The starting design is a 90-residue minibinder for a head-tail adaptor protein from Pseudonocardiaceae. All structures and binding effects described here are predicted by computation, with none measured at the bench.

Target sequence: MRALATCRASLFRGYTTDPHTGDEMPSTEPVGTPFPAAIDERESRVWDSSTQTPRVVRVIRCTVPSTLEVEIGDRLRDDTNGETFTVQLVTRPRAPAGHRPETVLELRRVG

Starting binder sequence: SFLRRARRILIQMYEEYERRFGGVEMLDIYGNSARFRVEDENGKIYEFDINLLIDDDSMVMRIDNADPDDPIMEKIFLAFGRIFQSILNQ

This is the structural model for those sequences.
């Protein structure tokens, strides 16, 4: 297991207008309250249809409470270190018997 | 529409894998993903997820929750990959 981190995270959604330039800016107002998150970065195998070949990609996955209302395009900030990510995918894998279902996010790091 | 297309392709992948090799079950299908169970010739069970994604205007098949170092799992992955490609080429 290359990286297994539990942290506090905050969620951000949408844009607001910069009053000085009229440009859209990412909203800095959190959606809801901070929540626990487990961020895990690892390699995964993909079959790329454009090249018809397998390749390896780095995947950033994040497990969050099933009660979190999260959408593709949301921004997630790891409040422990300030790293920010965009939510690329939202899934709820089937949980084995006796396990609690969780929401699994796929993230992309923002600069 | 992507989700509808992805679901159709996942079902086709299951049907074709079963036809070619047998020993496969699709345990769940959710969004753009499905959970599969494959039994090898020795009775060993492999459970993993296949996710269909758009990457730079092309569809890719990603496998998750699979042991990347297991050579049998690699063969299963490649078999699904070739089936996936065959479906897209139709």
């Amino acid at each position: 297991m290359r990286a297994l981190a539990t942290c506090r995270a905050s969620l951000f959604r949408g844009y607001t207008t910069d009053p000085h330039t009229g440009d859209e800016m990412p909203s800095t107002e959190p959606v809801g309250t901070p929540f626990p998150a487990a961020i895990d970065e690892r390699e995964s195998r993909v079959w790329d249809s454009s090249t018809q070949t397998p390749r390896v990609v780095r995947v950033i996955r994040c497990t969050v409470p099933s009660t979190l209302e999260v959408e593709i395009g949301d921004r997630l900030r790891d409040d422990t270190n300030g790293e920010t990510f965009t939510v690329q995918l939202v899934t709820r894998p089937r949980a084995p018997a006796g396990h609690r279902p969780e929401t699994v996010l796929e993230l992309r790091r923002v600069g | 529409s992507f989700l509808r297309r992805a679901r159709r392709i996942l079902i086709q992948m299951y049907e074709e894998y079963e036809r070619r090799f047998g020993g496969v079950e699709m345990l769940d299908i959710y969004g753009n993903s499905a959970r599969f169970r494959v039994e090898d010739e020795n009775g060993k069970i492999y459970e993993f997820d296949i996710n269909l994604l758009i990457d730079d205007d092309s569809m890719v098949m990603r496998i998750d929750n699979a042991d990347p170092d297991d050579p049998i799992m690699e063969k299963i992955f490649l078999a699904f990959g070739r089936i996936f490609q065959s479906i897209l080429n139709q």

The binder's fourth strand pairs with a target strand through backbone hydrogen bonds to Arg45, Trp47 and Ser49. Its second helix gathers side chains around target Trp47, while its first strand reaches target Arg94. This design is the first baseline, and any variant that outranks the baseline takes its place.

What happens on changing leucine 78 to aspartate and arginine 82 to asparagine in the binder's second helix? The predicted effect is negative. Both old side chains rest on target Trp47, and the leucine also meets Pro54, whereas the new ones only graze the tryptophan. Short polar groups probably cover this nonpolar patch poorly.

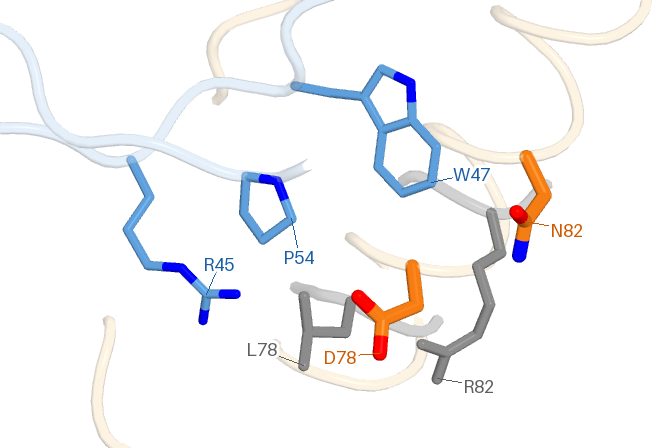
Leucine 78 to aspartate and arginine 82 to asparagine, with old side chains gray, new ones orange, and target Arg45, Trp47 and Pro54 blue. The close-ups each come from a single predicted structure, whose polar contacts are dashed; a bond that most other predictions lack is treated as absent in the text.

What about leucine 27 to tyrosine in the first strand, with glutamate 74 to phenylalanine, phenylalanine 77 to tyrosine and leucine 78 to proline in the second helix? This variant ranks lower and cannot be placed reliably on the target. Proline may distort the helix where it covers target Trp47 and Pro54, and phenylalanine cannot keep the glutamate's salt bridge to target Arg45.

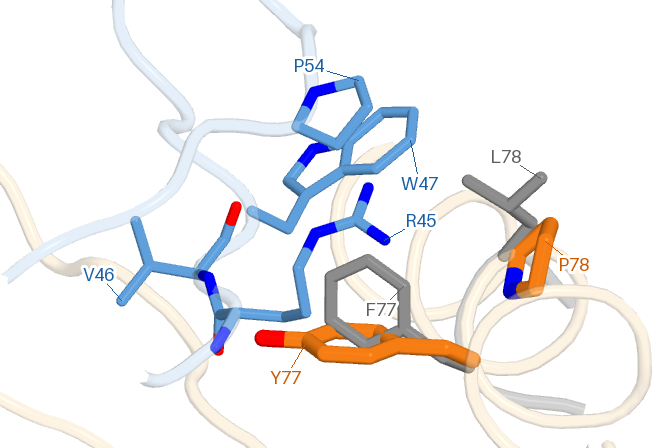
Phenylalanine 77 to tyrosine and leucine 78 to proline, overlaid on the baseline pose beside target Arg45, Val46, Trp47 and Pro54.

How does the binder respond to isoleucine 63 to asparagine in the fourth strand and glycine 81 to tyrosine in the second helix? The pair is expected to reduce affinity sharply, and no dependable binding arrangement emerges. Asparagine may support the pairing with target Arg45 less well than isoleucine, and tyrosine may not fit where glycine skims Trp47.

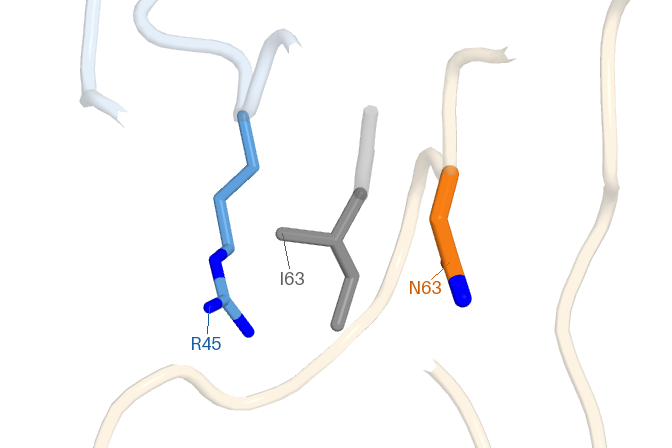
Isoleucine 63 to asparagine beside target Arg45.

What follows from aspartate 55 to asparagine, serine 58 to aspartate, isoleucine 63 to methionine and glutamine 85 to glutamate? The variant ranks lower, with an uncertain pose. It removes the third-strand charge that pairs with target Arg55, adds an acid near target Asp48, and alters the helix residue that hydrogen-bonds to Trp47 and Ser49. Any of these could contribute.

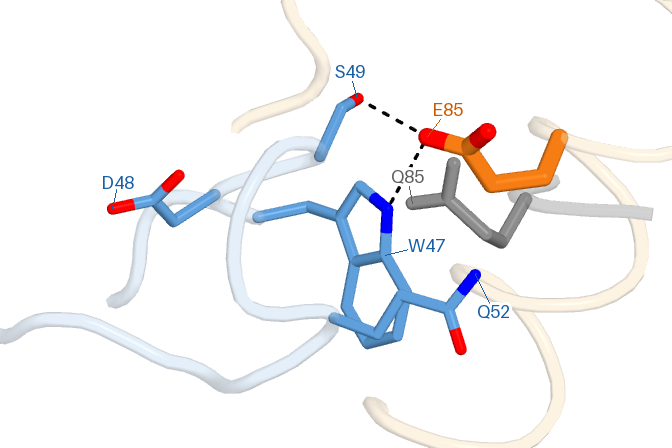
Glutamine 85 to glutamate among target Trp47, Asp48, Ser49 and Gln52.

How do leucine 53 to threonine in the third strand and glycine 81 to alanine in the second helix fare? The predicted effect is about neutral, so the baseline stays. Neither residue at binder position 53 holds a steady contact. The alanine meets target Trp47, but binder Leu78 and Gln85 lose their packing against that ring, suggesting an even trade.

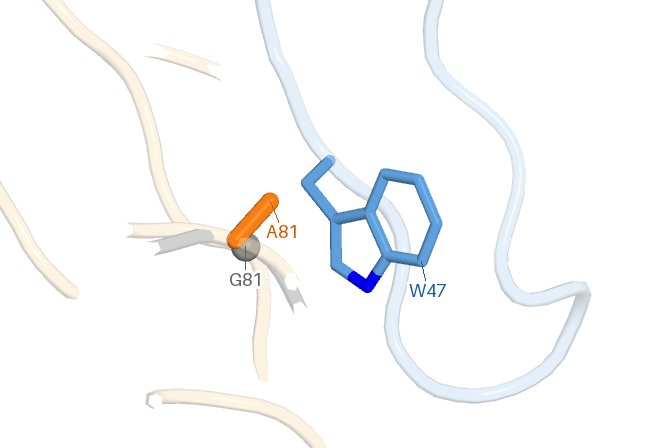
Glycine 81 to alanine beside target Trp47.

What comes of arginine 62 to glutamate and isoleucine 63 to valine in the fourth strand? The predicted effect is positive, and both replacements enter the baseline. The arginine's salt bridge to target Glu106 gives way to one between the glutamate and target Arg42. The glutamate also hydrogen-bonds to target Ser44 and retains contact with Val46 and Val59, while the valine touches Arg45 only lightly. An acid may suit this arginine-rich face, though neither replacement is tested alone.

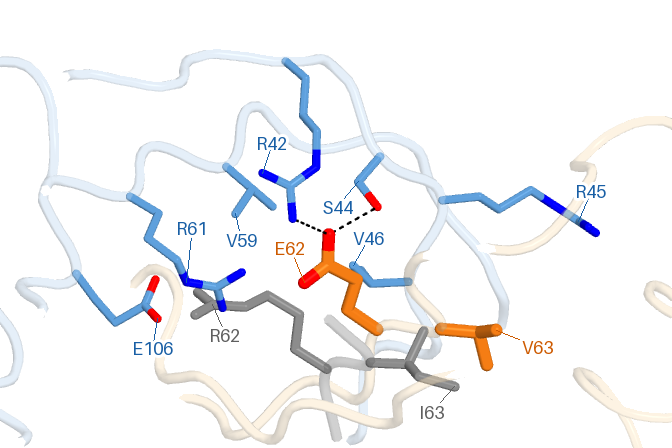
Arginine 62 to glutamate and isoleucine 63 to valine, with target Arg42, Ser44, Arg45, Val46 and Glu106.

Where do aspartate 55 to proline in the third strand and glutamine 85 to phenylalanine in the second helix leave the design? It ranks far lower, and its placement is unresolved. Proline cannot reproduce the aspartate's salt bridges to target Arg55 and Arg108, nor phenylalanine the glutamine's hydrogen bonds to Trp47 and Ser49. Both polar anchors are probably lost together.

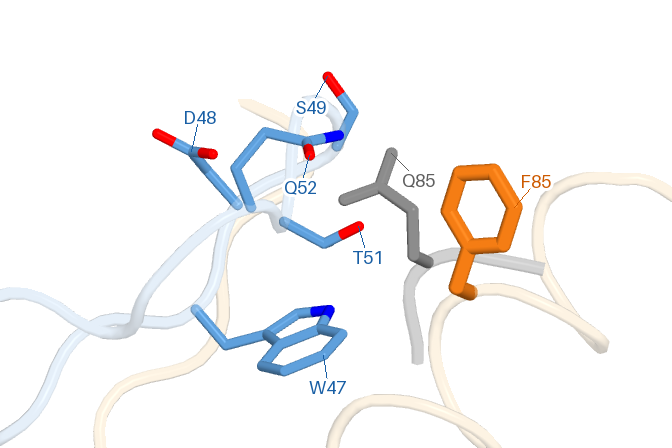
Glutamine 85 to phenylalanine near target Trp47, Ser49 and Gln52.

What is the effect of serine 58 to glutamate in the fourth strand with glycine 81 to aspartate in the second helix? It is predicted to be strongly negative, with no trustworthy pose. The serine hydrogen-bonds to target Asp48, which glutamate could repel, and the new aspartate would likely crowd a charge against target Trp47.

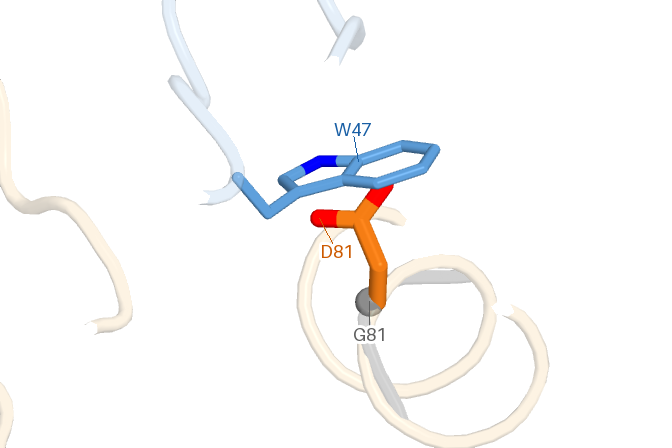
Glycine 81 to aspartate, overlaid on the baseline pose beside target Trp47.

What if the strands change, with leucine 53 to tyrosine and aspartate 64 to histidine? This is expected to reduce affinity greatly. The leucine now sits against target Val59 and Glu106, while tyrosine makes only glancing contacts. Histidine hydrogen-bonds to target Arg61 but gives up the aspartate's salt bridges to Arg42 and Arg61, which suggests that charge matters here.

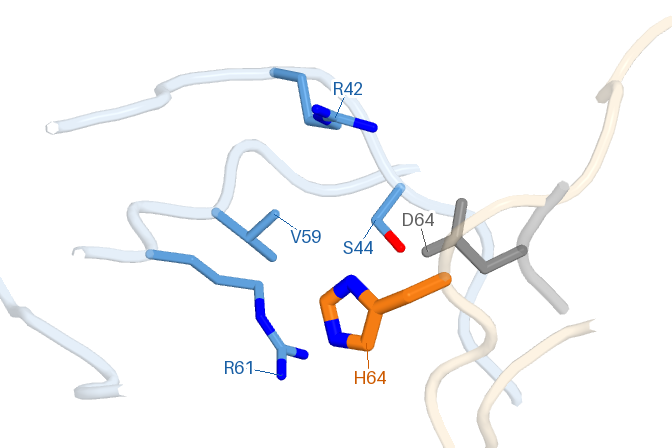
Aspartate 64 to histidine with target Arg42, Ser44, Val59 and Arg61.

How does a variant combining leucine 3 to tyrosine, valine 60 to isoleucine, phenylalanine 77 to arginine and arginine 82 to leucine compare? It ranks lower. The isoleucine and new leucine preserve their predecessors' contacts, and the first-helix tyrosine finds target Ile72 and Leu89. A likelier cost is at binder position 77, where a ring spanning target Arg45, Val46, Trp47 and Pro54 becomes a positive charge next to Arg45.

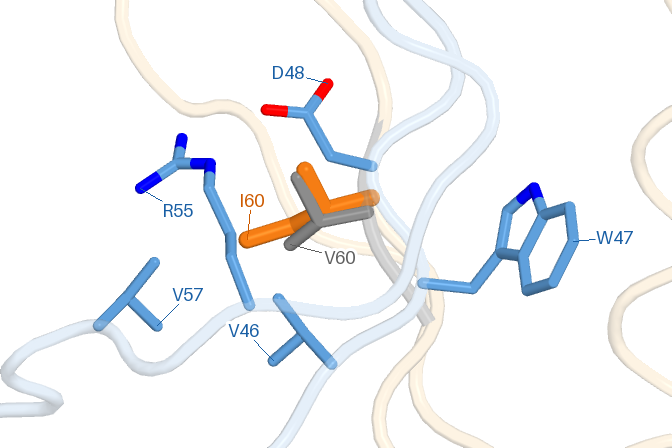
Valine 60 to isoleucine near target Val46, Trp47 and Asp48.

And phenylalanine 77 to methionine with asparagine 89 to aspartate, both in the binder's second helix? The predicted effect is negative. Methionine reaches target Arg45, Val46 and Pro54 but misses Trp47, the aspartate loses a faint contact with Gln52, and the binder shifts. An aromatic ring may seat the helix better than a flexible chain.

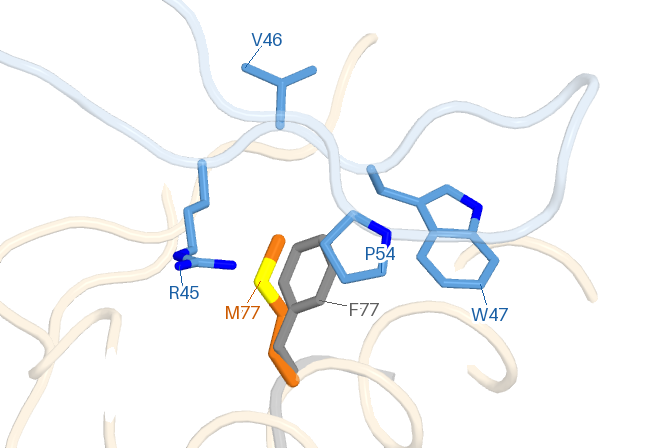
Phenylalanine 77 to methionine, with the old binder overlaid on the new pose, beside target Arg45, Val46, Trp47 and Pro54.

What results from tyrosine 30 to glutamate in the first strand and asparagine 32 to glutamine in the following loop? The pair is expected to enhance affinity and is carried forward. The tyrosine's contact with target Pro93 disappears, and glutamate merely brushes Arg92. Glutamine keeps the contact with target Leu89, adds Ile72 and hydrogen-bonds to the Gln88 backbone, so its extra reach is a plausible contributor.

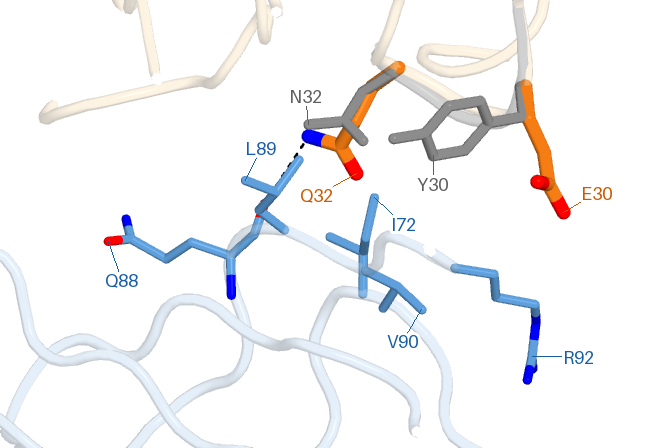
Asparagine 32 to glutamine and tyrosine 30 to glutamate, with the old binder overlaid on the new pose, near target Ile72, Gln88, Leu89 and Arg92.

How does the fourth strand take serine 58 to threonine and glutamate 62 to aspartate? The variant ranks far lower. Threonine touches target Ser49 as well as Ser50, and aspartate keeps the hydrogen bond to Ser44 and forms a salt bridge with Arg61. Some packing on target Ser44, Pro54, Ile72 and Gln88 is lost, but the contacts do not readily explain so large a drop.

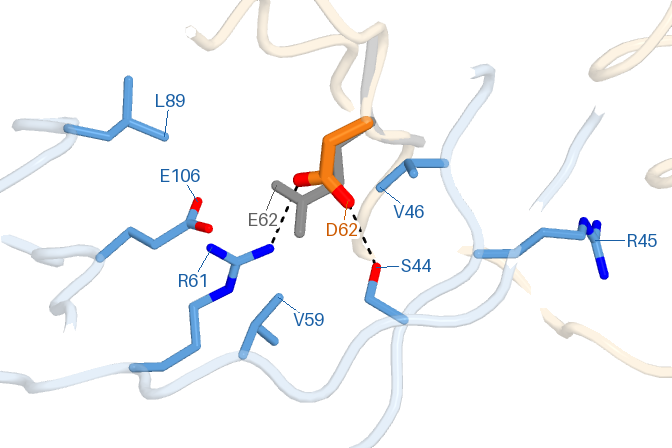
Glutamate 62 to aspartate among target Ser44, Val46, Arg61 and Glu106.

What about glutamate 62 to methionine, valine 63 to glutamate and aspartate 64 to asparagine in that strand, plus leucine 88 to alanine in the second helix? The predicted effect is strongly negative, leaving the pose in doubt. The replacements remove the groups that hydrogen-bond to target Ser44 and pair with the charge of Arg61, and losing valine may also weaken the strand.

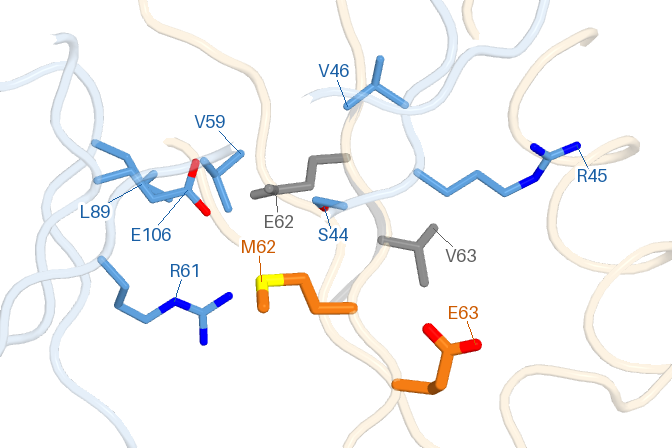
Glutamate 62 to methionine and valine 63 to glutamate, overlaid on the baseline pose near target Ser44, Arg45, Val46 and Arg61.

What happens with isoleucine 29 to leucine, serine 33 to threonine and asparagine 51 to histidine across the strands, and glutamate 74 to tyrosine in the second helix? The variant ranks higher and becomes the baseline. Tyrosine lies against target Arg45 in place of a salt bridge, and histidine retains the contact with Leu89. The other two positions have little or no target contact before or after. Aromatic rings can pair well with arginine, but no single replacement can be credited.

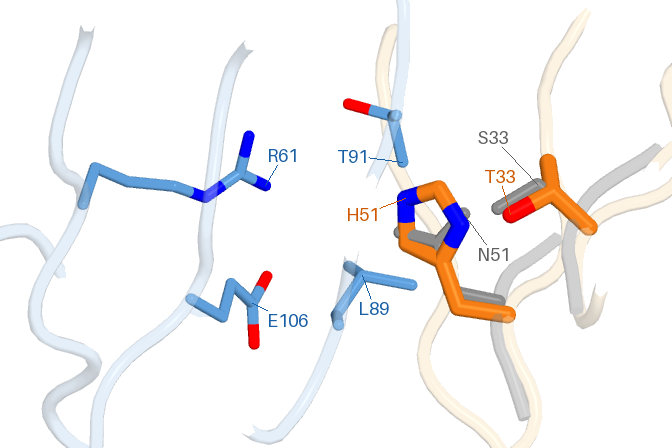
Asparagine 51 to histidine and serine 33 to threonine, with target Arg61, Leu89, Thr91 and Glu106.

How do valine 60 to isoleucine, aspartate 64 to glutamine, tyrosine 74 to lysine and glutamine 85 to valine act together? They are expected to reduce affinity substantially, and no reliable complex emerges. Likely costs include losing the strand's salt bridge to target Arg61, losing the helix's hydrogen bond to Trp47, and putting lysine near Arg45.

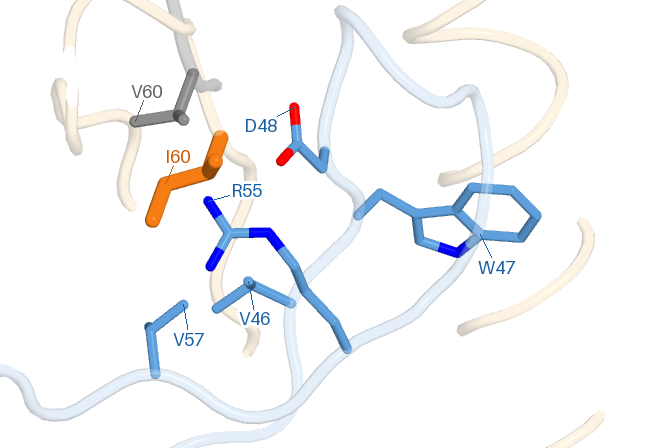
Valine 60 to isoleucine beside target Val46, Trp47, Asp48, Arg55 and Val57.

What follows from valine 63 to tryptophan, aspartate 64 to glutamate, leucine 78 to valine and phenylalanine 84 to glutamate? The design ranks far lower. The fourth strand's backbone bonds to target Arg45 and Ser49 vanish, and target Trp47 pairs with binder Met59 instead of Met61, suggesting that the strand slips. Binder Glu64 misses target Arg61. In the helix, Val78 keeps the leucine's contacts, but Glu84 hardly reaches target Trp47.

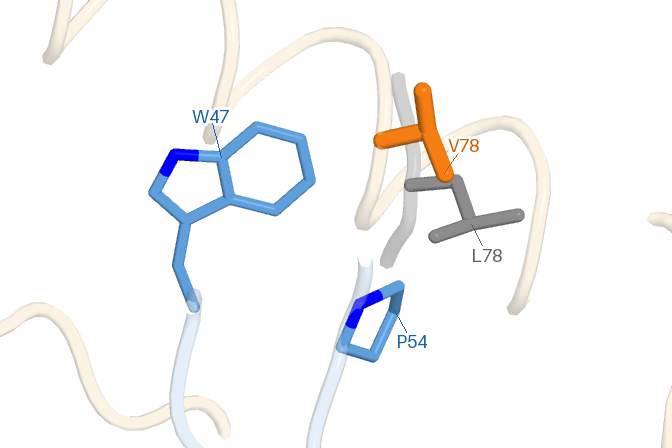
Leucine 78 to valine beside target Trp47 and Pro54.

What comes of aspartate 55 to methionine in the third strand and leucine 78 to tryptophan in the second helix? The predicted effect is negative. Methionine trades a salt bridge with target Arg108 for contact with Val57. The new tryptophan still meets target Trp47 and Pro54, but binder Arg82 leaves Trp47 and binder Val63 loses its backbone bond to Arg45, possibly through crowding.

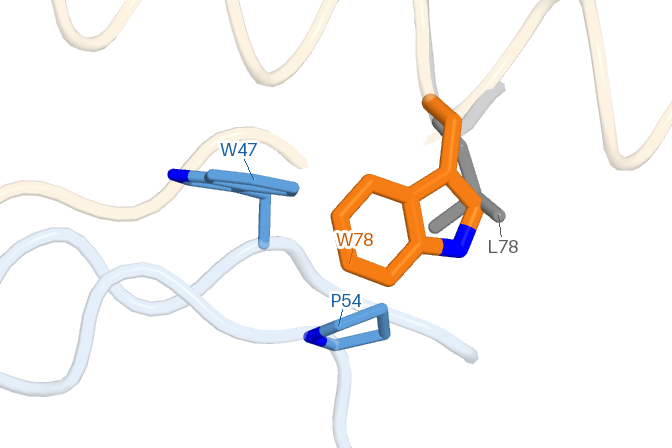
Leucine 78 to tryptophan beside target Trp47 and Pro54.

The best design overall ranks far higher than the start. It carries Glu62 and Val63 from one variant, Glu30 and Gln32 from another, and Leu29, Thr33, His51 and Tyr74 from a third.

Final binder sequence: SFLRRARRILIQMYEEYERRFGGVEMLDLEGQTARFRVEDENGKIYEFDIHLLIDDDSMVMEVDNADPDDPIMYKIFLAFGRIFQSILNQ

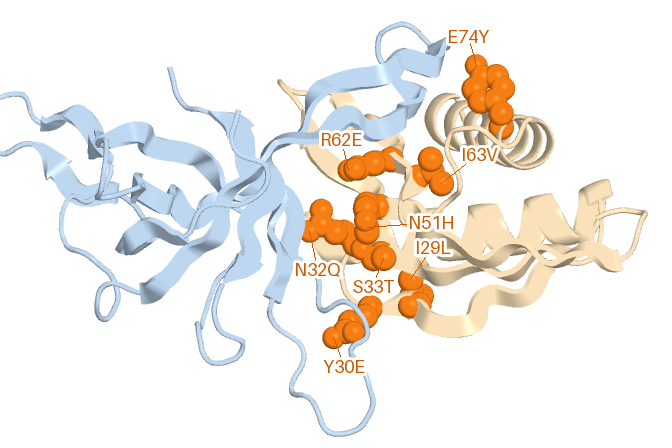
The final complex, with the target pale blue, the binder pale orange, and side chains that differ from the start as orange spheres.

Against this target, the predictions favor a binder strand whose positions 59, 61 and 63 pair with the backbone of target Ser49, Trp47 and Arg45, with a branched residue such as valine at 63. They favor enclosing target Trp47 with the binder's second helix: phenylalanine at 77 and 84, leucine at 78, a side chain long enough to reach the ring at 82, hydrogen-bonding glutamine at 85, and only glycine or alanine at 81. The preferred binder meets target Arg61 with Glu62 and Asp64, target Arg108 with Asp55, and target Arg45 with Tyr74. Its Phe2, Leu3, Gln32, His51 and Leu53 cover a second patch formed by target Ile72, Gln88 and Leu89.

Because the replacements come in groups, these individual preferences are inferences. The predictions disfavor acids or extra bulk around target Trp47, positive charges beside target Arg45, prolines in the binder's contacting helix and strands, and removing or resizing the binder's acids at 55, 62 and 64.